Designing an antibody against a bacterial Fido domain protein

The target is a bacterial Fido domain-containing protein, or possibly one domain of it. Its site is a mostly helical surface that mixes hydrophobic and charged side chains, and the binder is an antibody Fv. Every structure and outcome here is a computed prediction, with no measured affinity behind it.

Target sequence: MNWITIEELILIHEWVIKETGGVHGITNPGGLESALTRPFTTFKGQGLFPDLWSKVAALIHSLVSFHPFADGNKRTALVAADVWSVAFLQGQKGACPL

Starting design: VH: QVQLVQSGAEVKKPGSSVKVSCKASGYIFSFYYTHWVRQAPGQGLEWIGYINPYNGYTEYNQNFKDKATITADESTNTAYMELSSLRSEDTAFYFCARLLFLRAYWGQGTTVTVSS VL: DIQLTQSPSSLSASVGDRVTMSCKSSQSVLYYPLRIDLIAWYQQKPGKAPKLLIYWASDLQSGVPSRFSGSGSGTDFTLTISSLQPEDIATYYCHQLLRGYTFGGGTKLEIK

The two are predicted to dock like this:
């Protein structure tokens, strides 16, 4: 499954700020890493977010809650979720870049 | 300030190897690919490959797959490129770079000279 | 692999002229989810690292004079200098960032 890399998420954020305004920058880098890894969290060998929708929801919630960017976290979360949904629906290989 | 500082010039004999370093500062090293680019005397820019320092993933230009090995050390914020089985045609200027779209940052370059 | 073909390979023009140069890719460089073309233009002067002028095909980098512009989409891209200045003597490279990060062969610009 192809998942958004850290560099792709930064691309999306830069695009969001360019198109809609706001301040560039990463203010919580640990939150950025956590937002990308959290959808693939397991407990006792089972995924906590087993399907596409739950993974997308976890990503959105993490980006909004952890506030990894200086600005545009909600806008970035929505665009990233859309980008990931398109990549999943068009077929995929590879693992999360975790 | 984002900065990429490369190791000094190297003079090597044919058949040997060389390892060029690229130390990053002013940004979160693991979040961005580090690229290597060659420029032979009087020639254009050639992309060699990159490393994703977060997970160690590399991708190479097909022409350099048997020539270059790119590694990274997150603890020192340093990327490396090793060139093996050096030949005279490997004489060139070698850059490391961060090539993310809105801002590009380049190292100062390292001359590698291969001569008898 | 995505190949980039630049033309012409060299170009000579007078100060004040409008200058154009071409970059053609062997396949699309569109990053479909955001509908942006992942093409950049670099200026390189002798002995210097390349300097980013244009990103996403048409967006001007901060600090780059407004006489520089980029246009095109899909596979055909153009760099334009609206009024050539003496300091614009350089080699210009297009660069794609979608897959394989290749450079074009360059266009060497000289002033008559």
């Amino acid at each position: 499954m192809n998942w958004i890399t850290i560099e792709e998420l930064i691309l999306i954020h830069e695009w969001v700020i360019k198109e809609t305004g706001g301040v560039h920058g990463i203010t919580n880098p640990g939150g950025l890493e956590s937002a990308l890894t959290r959808p693939f969290t397991t407990f006792k060998g089972q995924g906590l977010f087993p399907d596409l929708w739950s993974k997308v929801a976890a990503l959105i919630h993490s980006l909004v809650s952890f506030h990894p960017f200086a600005d545009g976290n909600k806008r970035t979360a929505l665009v990233a979720a859309d980008v990931w949904s398109v990549a999943f629906l068009q077929g995929q290989k590879g693992a999360c870049p975790l | 300030q984002v900065q990429l500082v490369q190791s000094g010039a190297e003079v090597k004999k044919p058949g040997s190897s060389v390892k060029v370093s690229c130390k990053a500062s002013g940004y979160i090293f693991s979040f961005y690919y580090t690229h290597w680019v060659r420029q032979a005397p009087g020639q254009g820019l050639e992309w060699i490959g990159y490393i994703n320092p977060y997970n160690g993933y590399t991708e190479y230009n097909q022409n350099f797959k048997d020539k270059a090995t790119i590694t990274a050390d997150e603890s020192t914020n340093t990327a490396y490129m090793e060139l093996s089985s050096l030949r005279s045609e490997d004489t060139a200027f070698y850059f490391c770079a961060r090539l993310l779209f809105l801002r590009a940052y380049w190292g100062q370059g390292t001359t590698v000279t291969v001569s008898s | 692999d995505i190949q980039l073909t630049q033309s012409p390979s060299s170009l000579s023009a007078s100060v004040g002229d409008r200058v154009t140069m071409s970059c053609k890719s062997s396949q699309s460089v569109l990053y479909y989810p955001l509908r942006i073309d992942l093409i950049a233009w670099y200026q390189q002067k002798p002995g210097k690292a390349p300097k980013l002028l244009i990103y996403w095909a048409s967006d001007l980098q901060s600090g780059v004079p407004s006489r520089f512009s980029g246009s095109g989409s899909g596979t055909d891209f153009t760099l334009t200098i609206s009024s050539l200045q003496p300091e614009d003597i350089a080699t210009y490279y297009c660069h794609q960032l979608l897959r394989g990060y290749t450079f074009g062969g360059g266009t060497k610009l000289e002033i008559k």

Numbering runs sequentially along each chain. Antibody residues are always marked heavy or light, and unmarked residues belong to the target. At the start, the heavy chain covers I6, E7, I10, E14 and a patch around P29, while the light chain lies over L11, W15, K18 and V83. Each round mutates the current lead, the best design so far.

1. What does light Y31E + light Y101I do, given that light Y31 rests against L11 and light Y101 only grazes E7? The pair is predicted to be very harmful, so the starting design remains the current lead. Neither new side chain keeps a steady hold on the target. A likely cost is the exchange of an aromatic cover for L11 for a negative charge near E8, though the second lost ring may also matter.

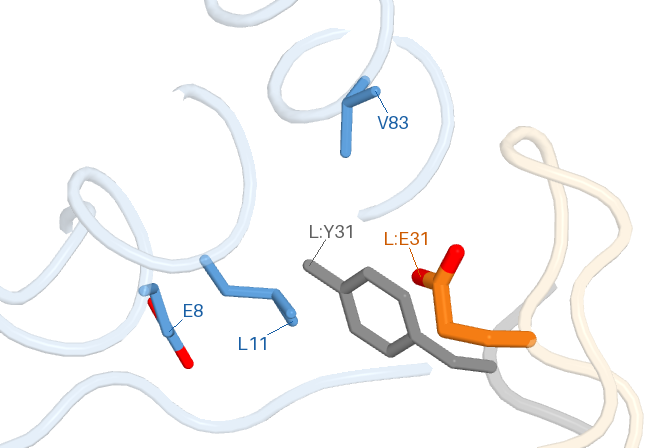
Light Y31E is shown near target E8, L11 and V83, with the old side chain gray, the new one orange and target residues blue. Throughout, dashed lines are the polar contacts of just the one model drawn; the text counts only contacts that most of the models share.

2. Light Y32 brushes Q90, and light D59 forms a salt bridge with K18. How does light Y32G + light D59E fare? It is predicted to be harmful and is dropped. The longer acid preserves the salt bridge, while the glycine makes no lasting contact. So small a change in contacts explains little, although glycine may loosen the first light-chain loop.

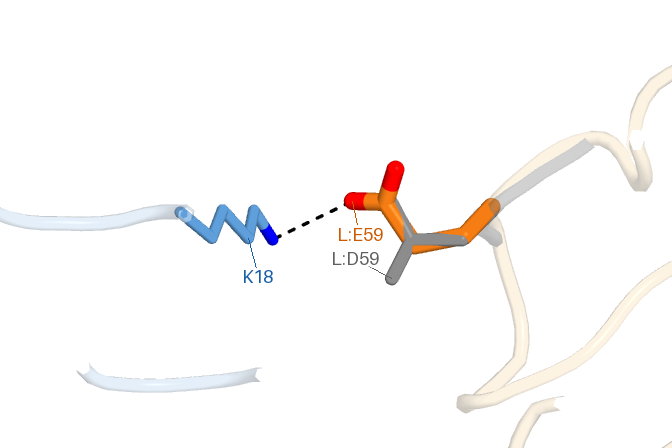
Light D59E is shown beside target K18, with the old binder laid onto the new pose.

3. Heavy Y33 lies against E7 and shares a backbone hydrogen bond with it, while heavy L102 meets E14. What follows from heavy Y33H + heavy L102P? The combination is predicted to be helpful and becomes the current lead. Histidine keeps the E7 contacts and adds a hydrogen bond, and proline still meets E14. Heavy L100 takes over L11 from heavy F101 and light Y31, the latter now bonding to E8. Either the new bonds or a loop stiffened by proline could account for the gain.

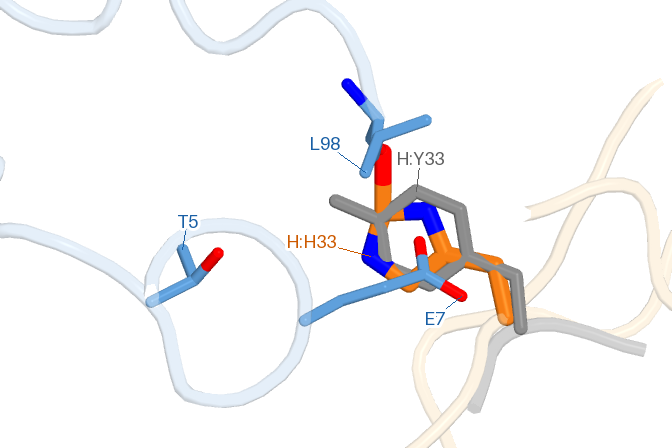
Heavy Y33H is shown with target T5, E7 and L98.

4. Heavy Y54 touches I6 and E33, light Y31 bonds to E8, and light L98 skims C96 and P97. Does heavy Y54F + light Y31H + light L98F change anything? The set is predicted to be harmless but no improvement, so the current lead stays. Heavy F54 adds T37, light H31 trades the E8 bond for contact with V83 and L98, and light F98 settles against P97. The added packing may simply offset the lost polar contact.

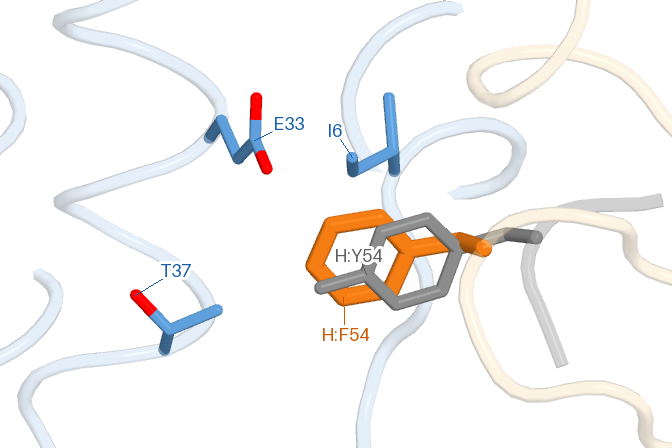
Heavy Y54F appears beside target I6, E33 and T37.

5. What about light L34R + light L97V, where light L34 nestles against W15 and V83 and light L97 just reaches P97? This is predicted to be severely harmful and is discarded. The variant cannot be placed on the target reliably, so its contacts are unknown. Putting a charged arginine into a hydrophobic niche is a plausible cause.

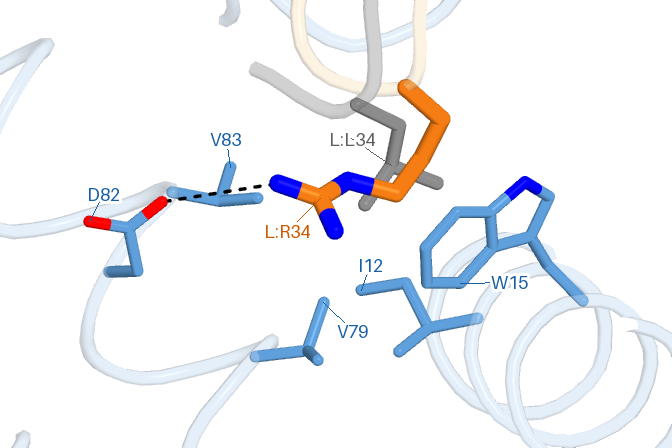
Light L34R is shown among target I12, W15, V79, D82 and V83.

6. Heavy H33 hydrogen-bonds to E7, and heavy R103 has only a glancing contact with H24. How does heavy H33Y + heavy R103N turn out? It is predicted to be helpful, and both mutations are carried forward. The restored tyrosine keeps the packing and backbone bond at E7 but gives up histidine's extra bond, and the asparagine has no steady partner. These contacts do not explain the gain, but they suggest that the histidine bond of round 3 is dispensable.

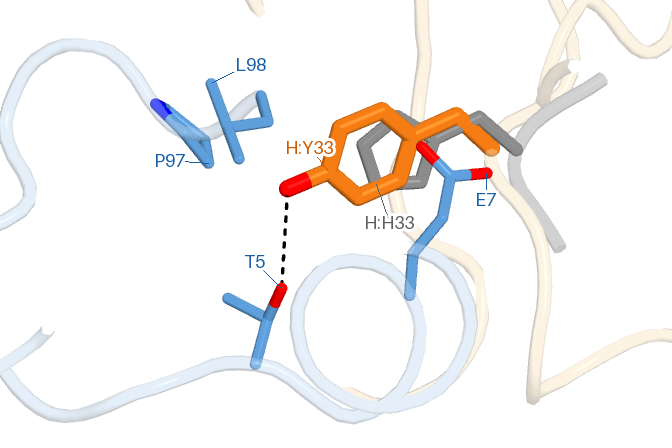
Heavy H33Y is shown with target T5, E7, P97 and L98.

7. Heavy Y32 leans on I10, light Y55 grazes K18, and light L98 now has no steady contact. What comes of heavy Y32S + light Y55F + light L98I? Together they are predicted to be very harmful, and none is kept. The serine loses I10 and only brushes E7. Light F55 presses against K18, light I98 skims P97 and heavy I28 gains I26, but these additions may not make up for taking a ring off I10.

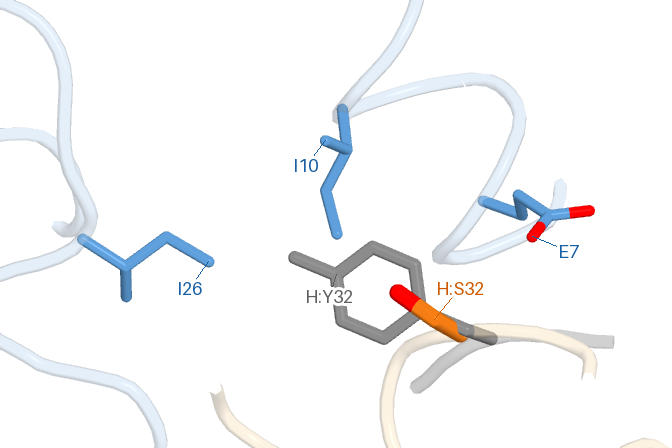
Heavy Y32S appears near target E7, I10 and I26.

8. Heavy Y33 sits against E7, heavy L100 spans E7, I10 and L11, and light L38 faintly touches target L98. Where does heavy Y33E + heavy L100M + light L38T take the design? The change is predicted to be harmful, leaving the current lead in place. Methionine keeps leucine's partners, threonine makes no steady contact, and heavy Y32 picks up E7. Heavy E33 retains the backbone bond but brings its negative charge close to E7, making repulsion a likely contributor.

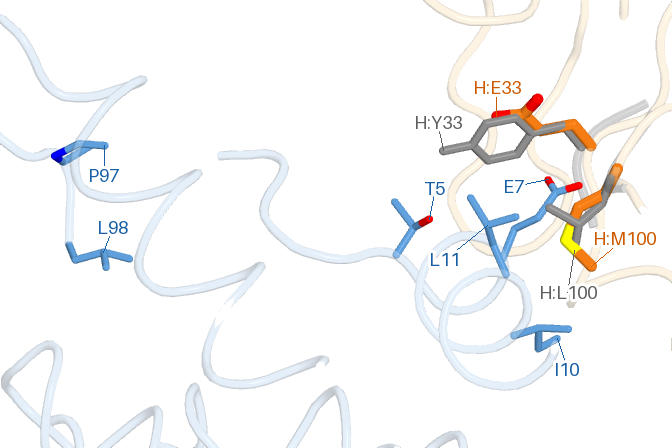
Heavy L100M + heavy Y33E is shown with target T5, E7, I10 and L11.

9. Heavy F31 fills a hydrophobic patch of I6, I10, I26, P29 and L32, while light Y32 brushes Q90. What is the effect of heavy F31T + light Y32K? It is predicted to be harmful and is set aside. Threonine reaches only I26 and P29, and lysine finds no stable partner. The antibody shifts, gaining contacts elsewhere but costing heavy Y54 its I6 contact and a hydrogen bond to E33. Threonine is probably too small for this patch.

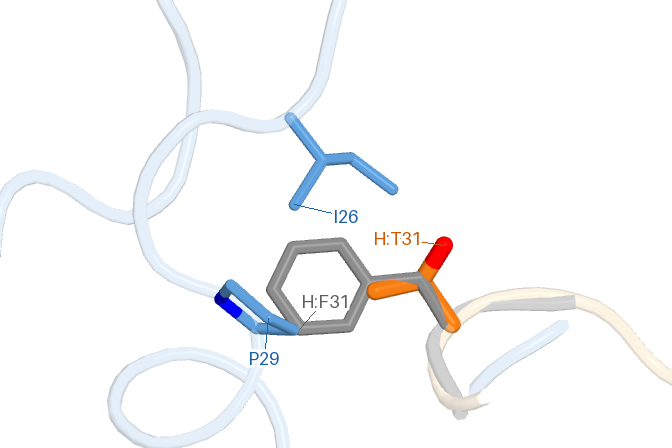
Heavy F31T is shown by target I26 and P29, with the old binder laid onto the new pose.

10. With heavy L100 lying across E7, I10 and L11, and light Y55 at the edge of K18, what does heavy L100Y + light Y55N bring? The pair is predicted to be strongly harmful, and the current lead stands. The new tyrosine only grazes E7, and the asparagine has no steady contact. Heavy F101 regains L11, but the light D59 salt bridge to K18 and the heavy Y54 bond to E33 disappear. A bulky ring may not fit the space that leucine occupies.

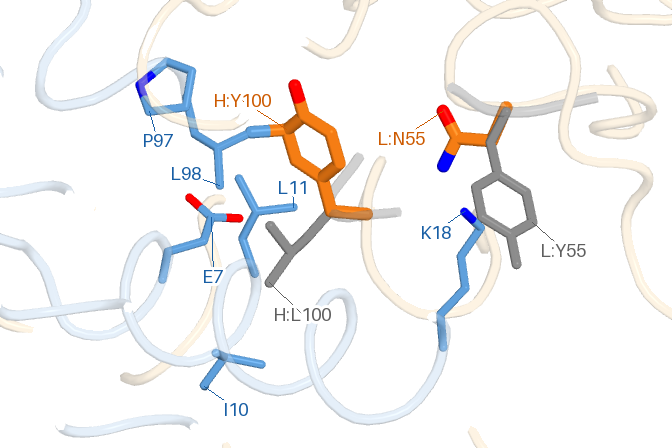
Heavy L100Y + light Y55N appears with target E7, I10, L11 and K18.

11. Heavy Y54 touches I6 and bonds to E33, light Y31 now rests on target L98, and light P33 meets V83. How does heavy Y54F + light Y31H + light P33Y compare? It is predicted to be helpful, and all three enter the current lead. Heavy F54 gives up the hydrogen bond but extends to L36, T37 and L98, while light H31 only skims V83. Light Y33 lies against V79, D82 and V83 and hydrogen-bonds to D82. Nearby, light Y32 gains A87 and a bond to the V83 backbone, and light L34 gains a backbone bond with W15. The first two mutations also appear in the neutral round 4, which points toward light P33Y, though other differences prevent a clean comparison.

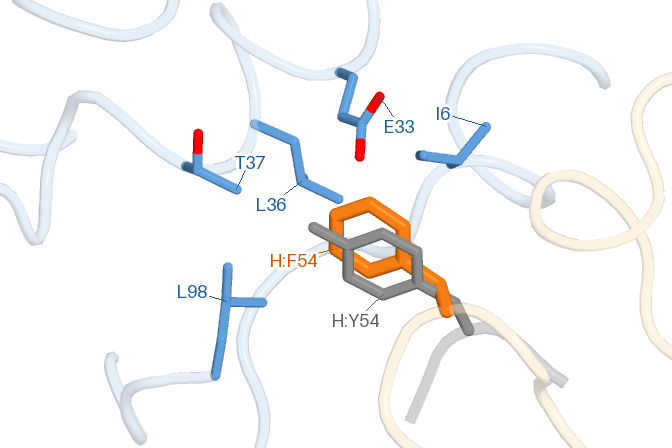
Heavy Y54F is shown among target I6, E33, L36, T37 and L98.

12. Heavy L100 covers E7, I10 and L11, light Y32 lines V83, V86 and A87 while bonding to the V83 backbone, and light Y101 grazes E7. What happens with heavy L100S + light Y32F + light Y101V? The trio is predicted to be very harmful and goes no further. Serine keeps just a trace of contact with E7, and valine has nothing steady. Light F32 preserves the packing but lacks the hydroxyl for the bond, and light L34 loses its bond with W15. Lost hydrophobic cover and lost hydrogen bonds probably both contribute.

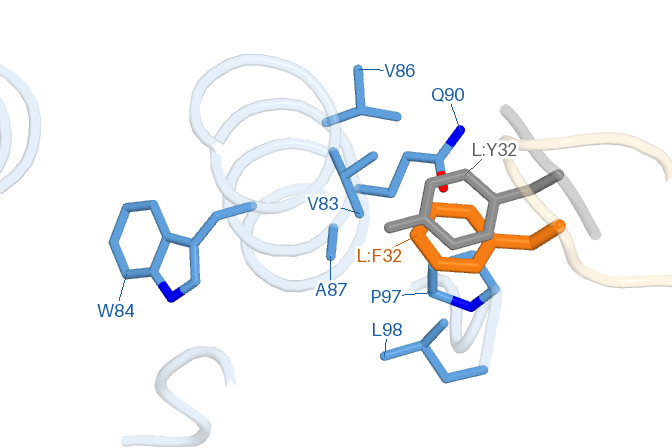
Light Y32F appears beside target V83, V86 and A87.

13. Heavy Y33 now bonds to T5 as well as E7, and heavy L100 still spans E7, I10 and L11. What does heavy Y33F + heavy L100P do? It is predicted to be highly harmful, so neither is retained. Phenylalanine holds E7 but loses the T5 bond, and proline makes no steady contact, although heavy F101 picks up L11. The missing leucine is again a likely cause, with the missing hydroxyl possibly adding to it.

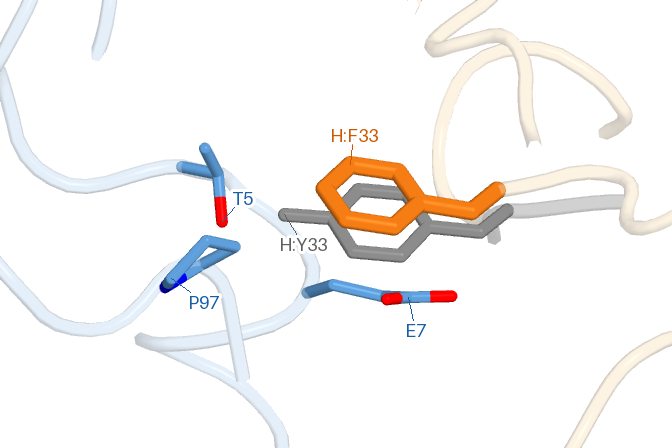
Heavy Y33F is shown near target T5, E7 and P97.

14. Heavy Y32 rests on I10, light Y32 holds V83, V86 and A87, and light Q61 has no steady partner. How does the design take heavy Y32F + light Y32S + light Q61A? These mutations are predicted to be very harmful, and the current lead is unchanged. Heavy F32 keeps I10 and light A61 remains out of contact, but light S32 loses both the packing and the bond to V83. Heavy F54 also slips off L36. Removing the light-chain ring is the most plausible explanation.

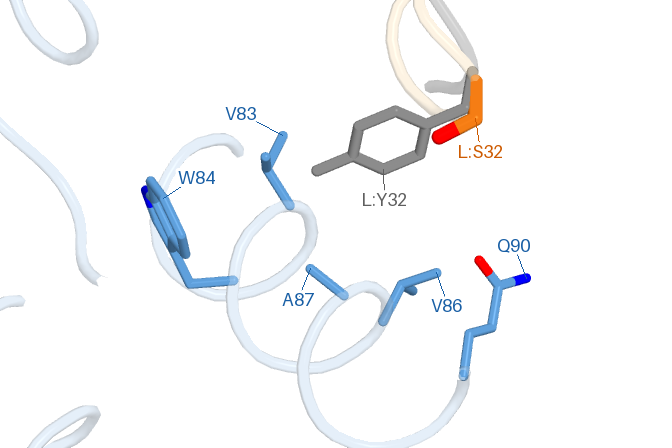
Light Y32S is shown with target V83, W84, V86, A87 and Q90.

15. What of heavy F31Y + heavy Y33P, when heavy F31 sits among I6, I26, P29 and L32 and heavy Y33 bonds to T5 and E7? The pair is predicted to be severely harmful and is rejected. No dependable binding arrangement emerges, so any reason is conjecture. The added hydroxyl may suit the hydrophobic patch poorly, and proline, which has no backbone NH, may break the bond to E7.

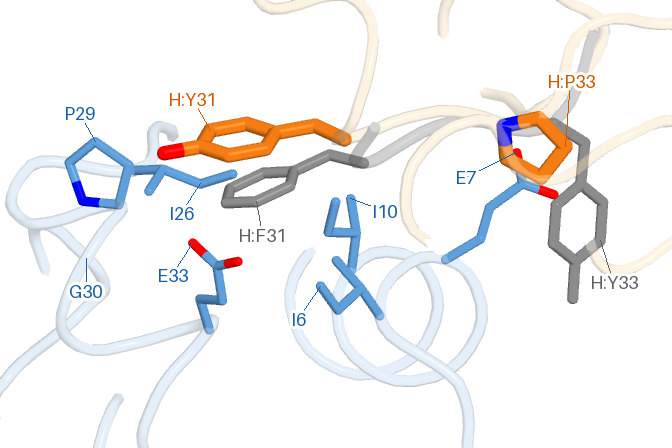
Heavy F31Y + heavy Y33P is laid onto the earlier design's pose, near target I6, E7, I26 and P29.

16. Heavy F101 only brushes E14, while light L34 lies against W15 and shares a backbone hydrogen bond with it. Does heavy F101Y + light L34I matter? It is predicted to be harmful and is not adopted. Heavy Y101 stays at the margin of E14. Light I34 still touches W15 but loses the bond, and heavy F54 loses L36. Isoleucine branches closer to the backbone than leucine, which may nudge the loop out of position.

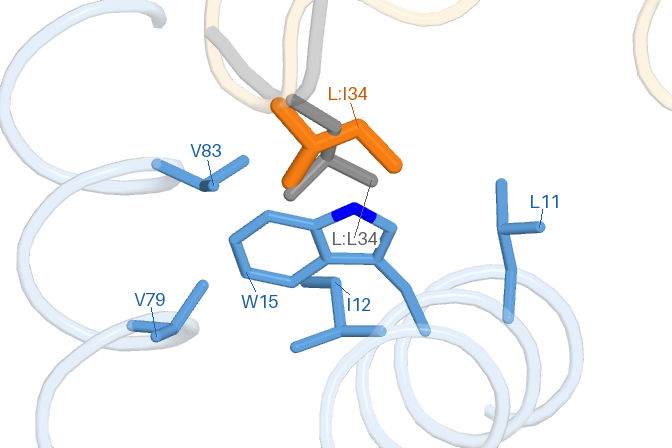
Light L34I appears among target L11, I12, W15, V79 and V83.

17. Heavy N52 skims T5, and heavy F54 reaches I6, E33, L36, T37 and L98. What results from heavy N52G + heavy F54V? This is predicted to be strongly harmful, and the current lead holds. Valine retains only I6, glycine has no steady contact, and the bonds from heavy Y33 to T5 and light L34 to W15 vanish. Valine seems too short to replace the ring, and glycine may also make the loop more mobile.

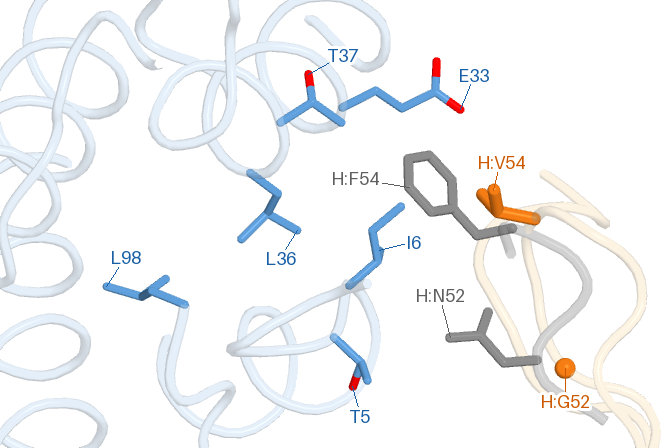
Heavy F54V + heavy N52G is shown with target T5, I6, E33, L36, T37 and L98.

18. Heavy F54 occupies that same patch, heavy Y57 grazes N2, and heavy L100 covers E7, I10 and L11. How does heavy F54Y + heavy Y57K + heavy L100T fare? The set is predicted to be very harmful and is dropped. Heavy Y54 keeps only I6 and E33, lysine has no steady partner, and threonine scarcely reaches I10. The bonds to T5 and W15 go too, as does the light Y33 contact with V79. Reduced packing at heavy positions 54 and 100 probably underlies the decline.

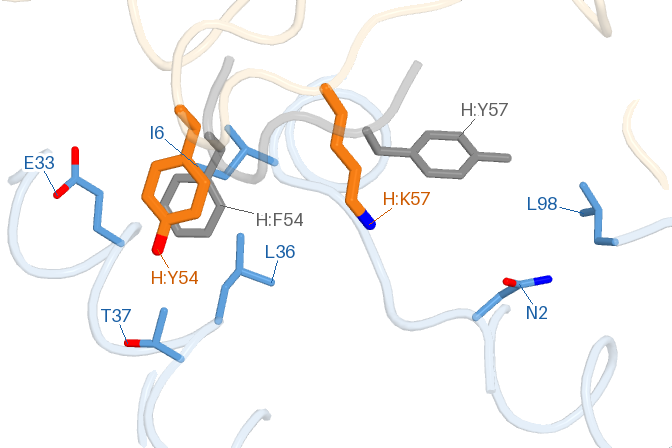
Heavy F54Y + heavy Y57K appears with target N2, I6, E33, L36, T37 and L98.

The best design overall is the one from round 11, which is predicted to be far better than the start and has a confidently modelled interface. It carries heavy Y54F + heavy L102P + heavy R103N + light Y31H + light P33Y.

Final design: VH: QVQLVQSGAEVKKPGSSVKVSCKASGYIFSFYYTHWVRQAPGQGLEWIGYINPFNGYTEYNQNFKDKATITADESTNTAYMELSSLRSEDTAFYFCARLLFPNAYWGQGTTVTVSS VL: DIQLTQSPSSLSASVGDRVTMSCKSSQSVLHYYLRIDLIAWYQQKPGKAPKLLIYWASDLQSGVPSRFSGSGSGTDFTLTISSLQPEDIATYYCHQLLRGYTFGGGTKLEIK

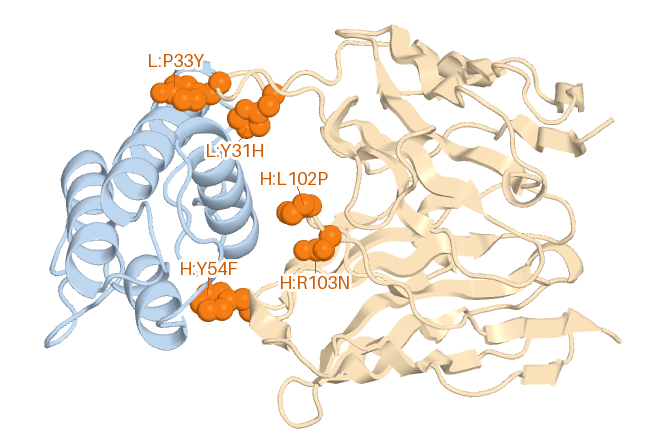
The whole final complex has the target in pale blue and the binder in pale orange, with side chains that differ from the start as orange spheres.

What does this target want from a binder? Because every round changes several residues, the preferences at single positions are inferences. On the heavy chain, the predictions favor phenylalanine at position 31 for the patch around I26 and P29, a ring at 32 over I10, and tyrosine at 33 for bonds to T5 and E7. They also favor heavy F54 reaching from I6 to L36 and T37, and heavy L100 across E7, I10 and L11. Of the replacements for that leucine, only methionine keeps its contacts. Heavy P102 and heavy N103 accompany gains that their own contacts do not explain.

On the light chain, the predictions favor tyrosines at positions 32 and 33, whose rings cover the helical surface from V79 to A87 while bonding to V83 and D82. Light L34 and light I36 supply aliphatic contact with W15. Light W56, never varied, spans L11, E14, W15 and K18, and the acidic light D59 pairs with K18.

The predictions disfavor shrinking the aromatic anchors, putting small, rigid or bulky residues at heavy 100, placing an acid near E7 or E8, and introducing a charge at light 34. Even conservative swaps deserve caution where a hydroxyl or the loop backbone supports a hydrogen bond.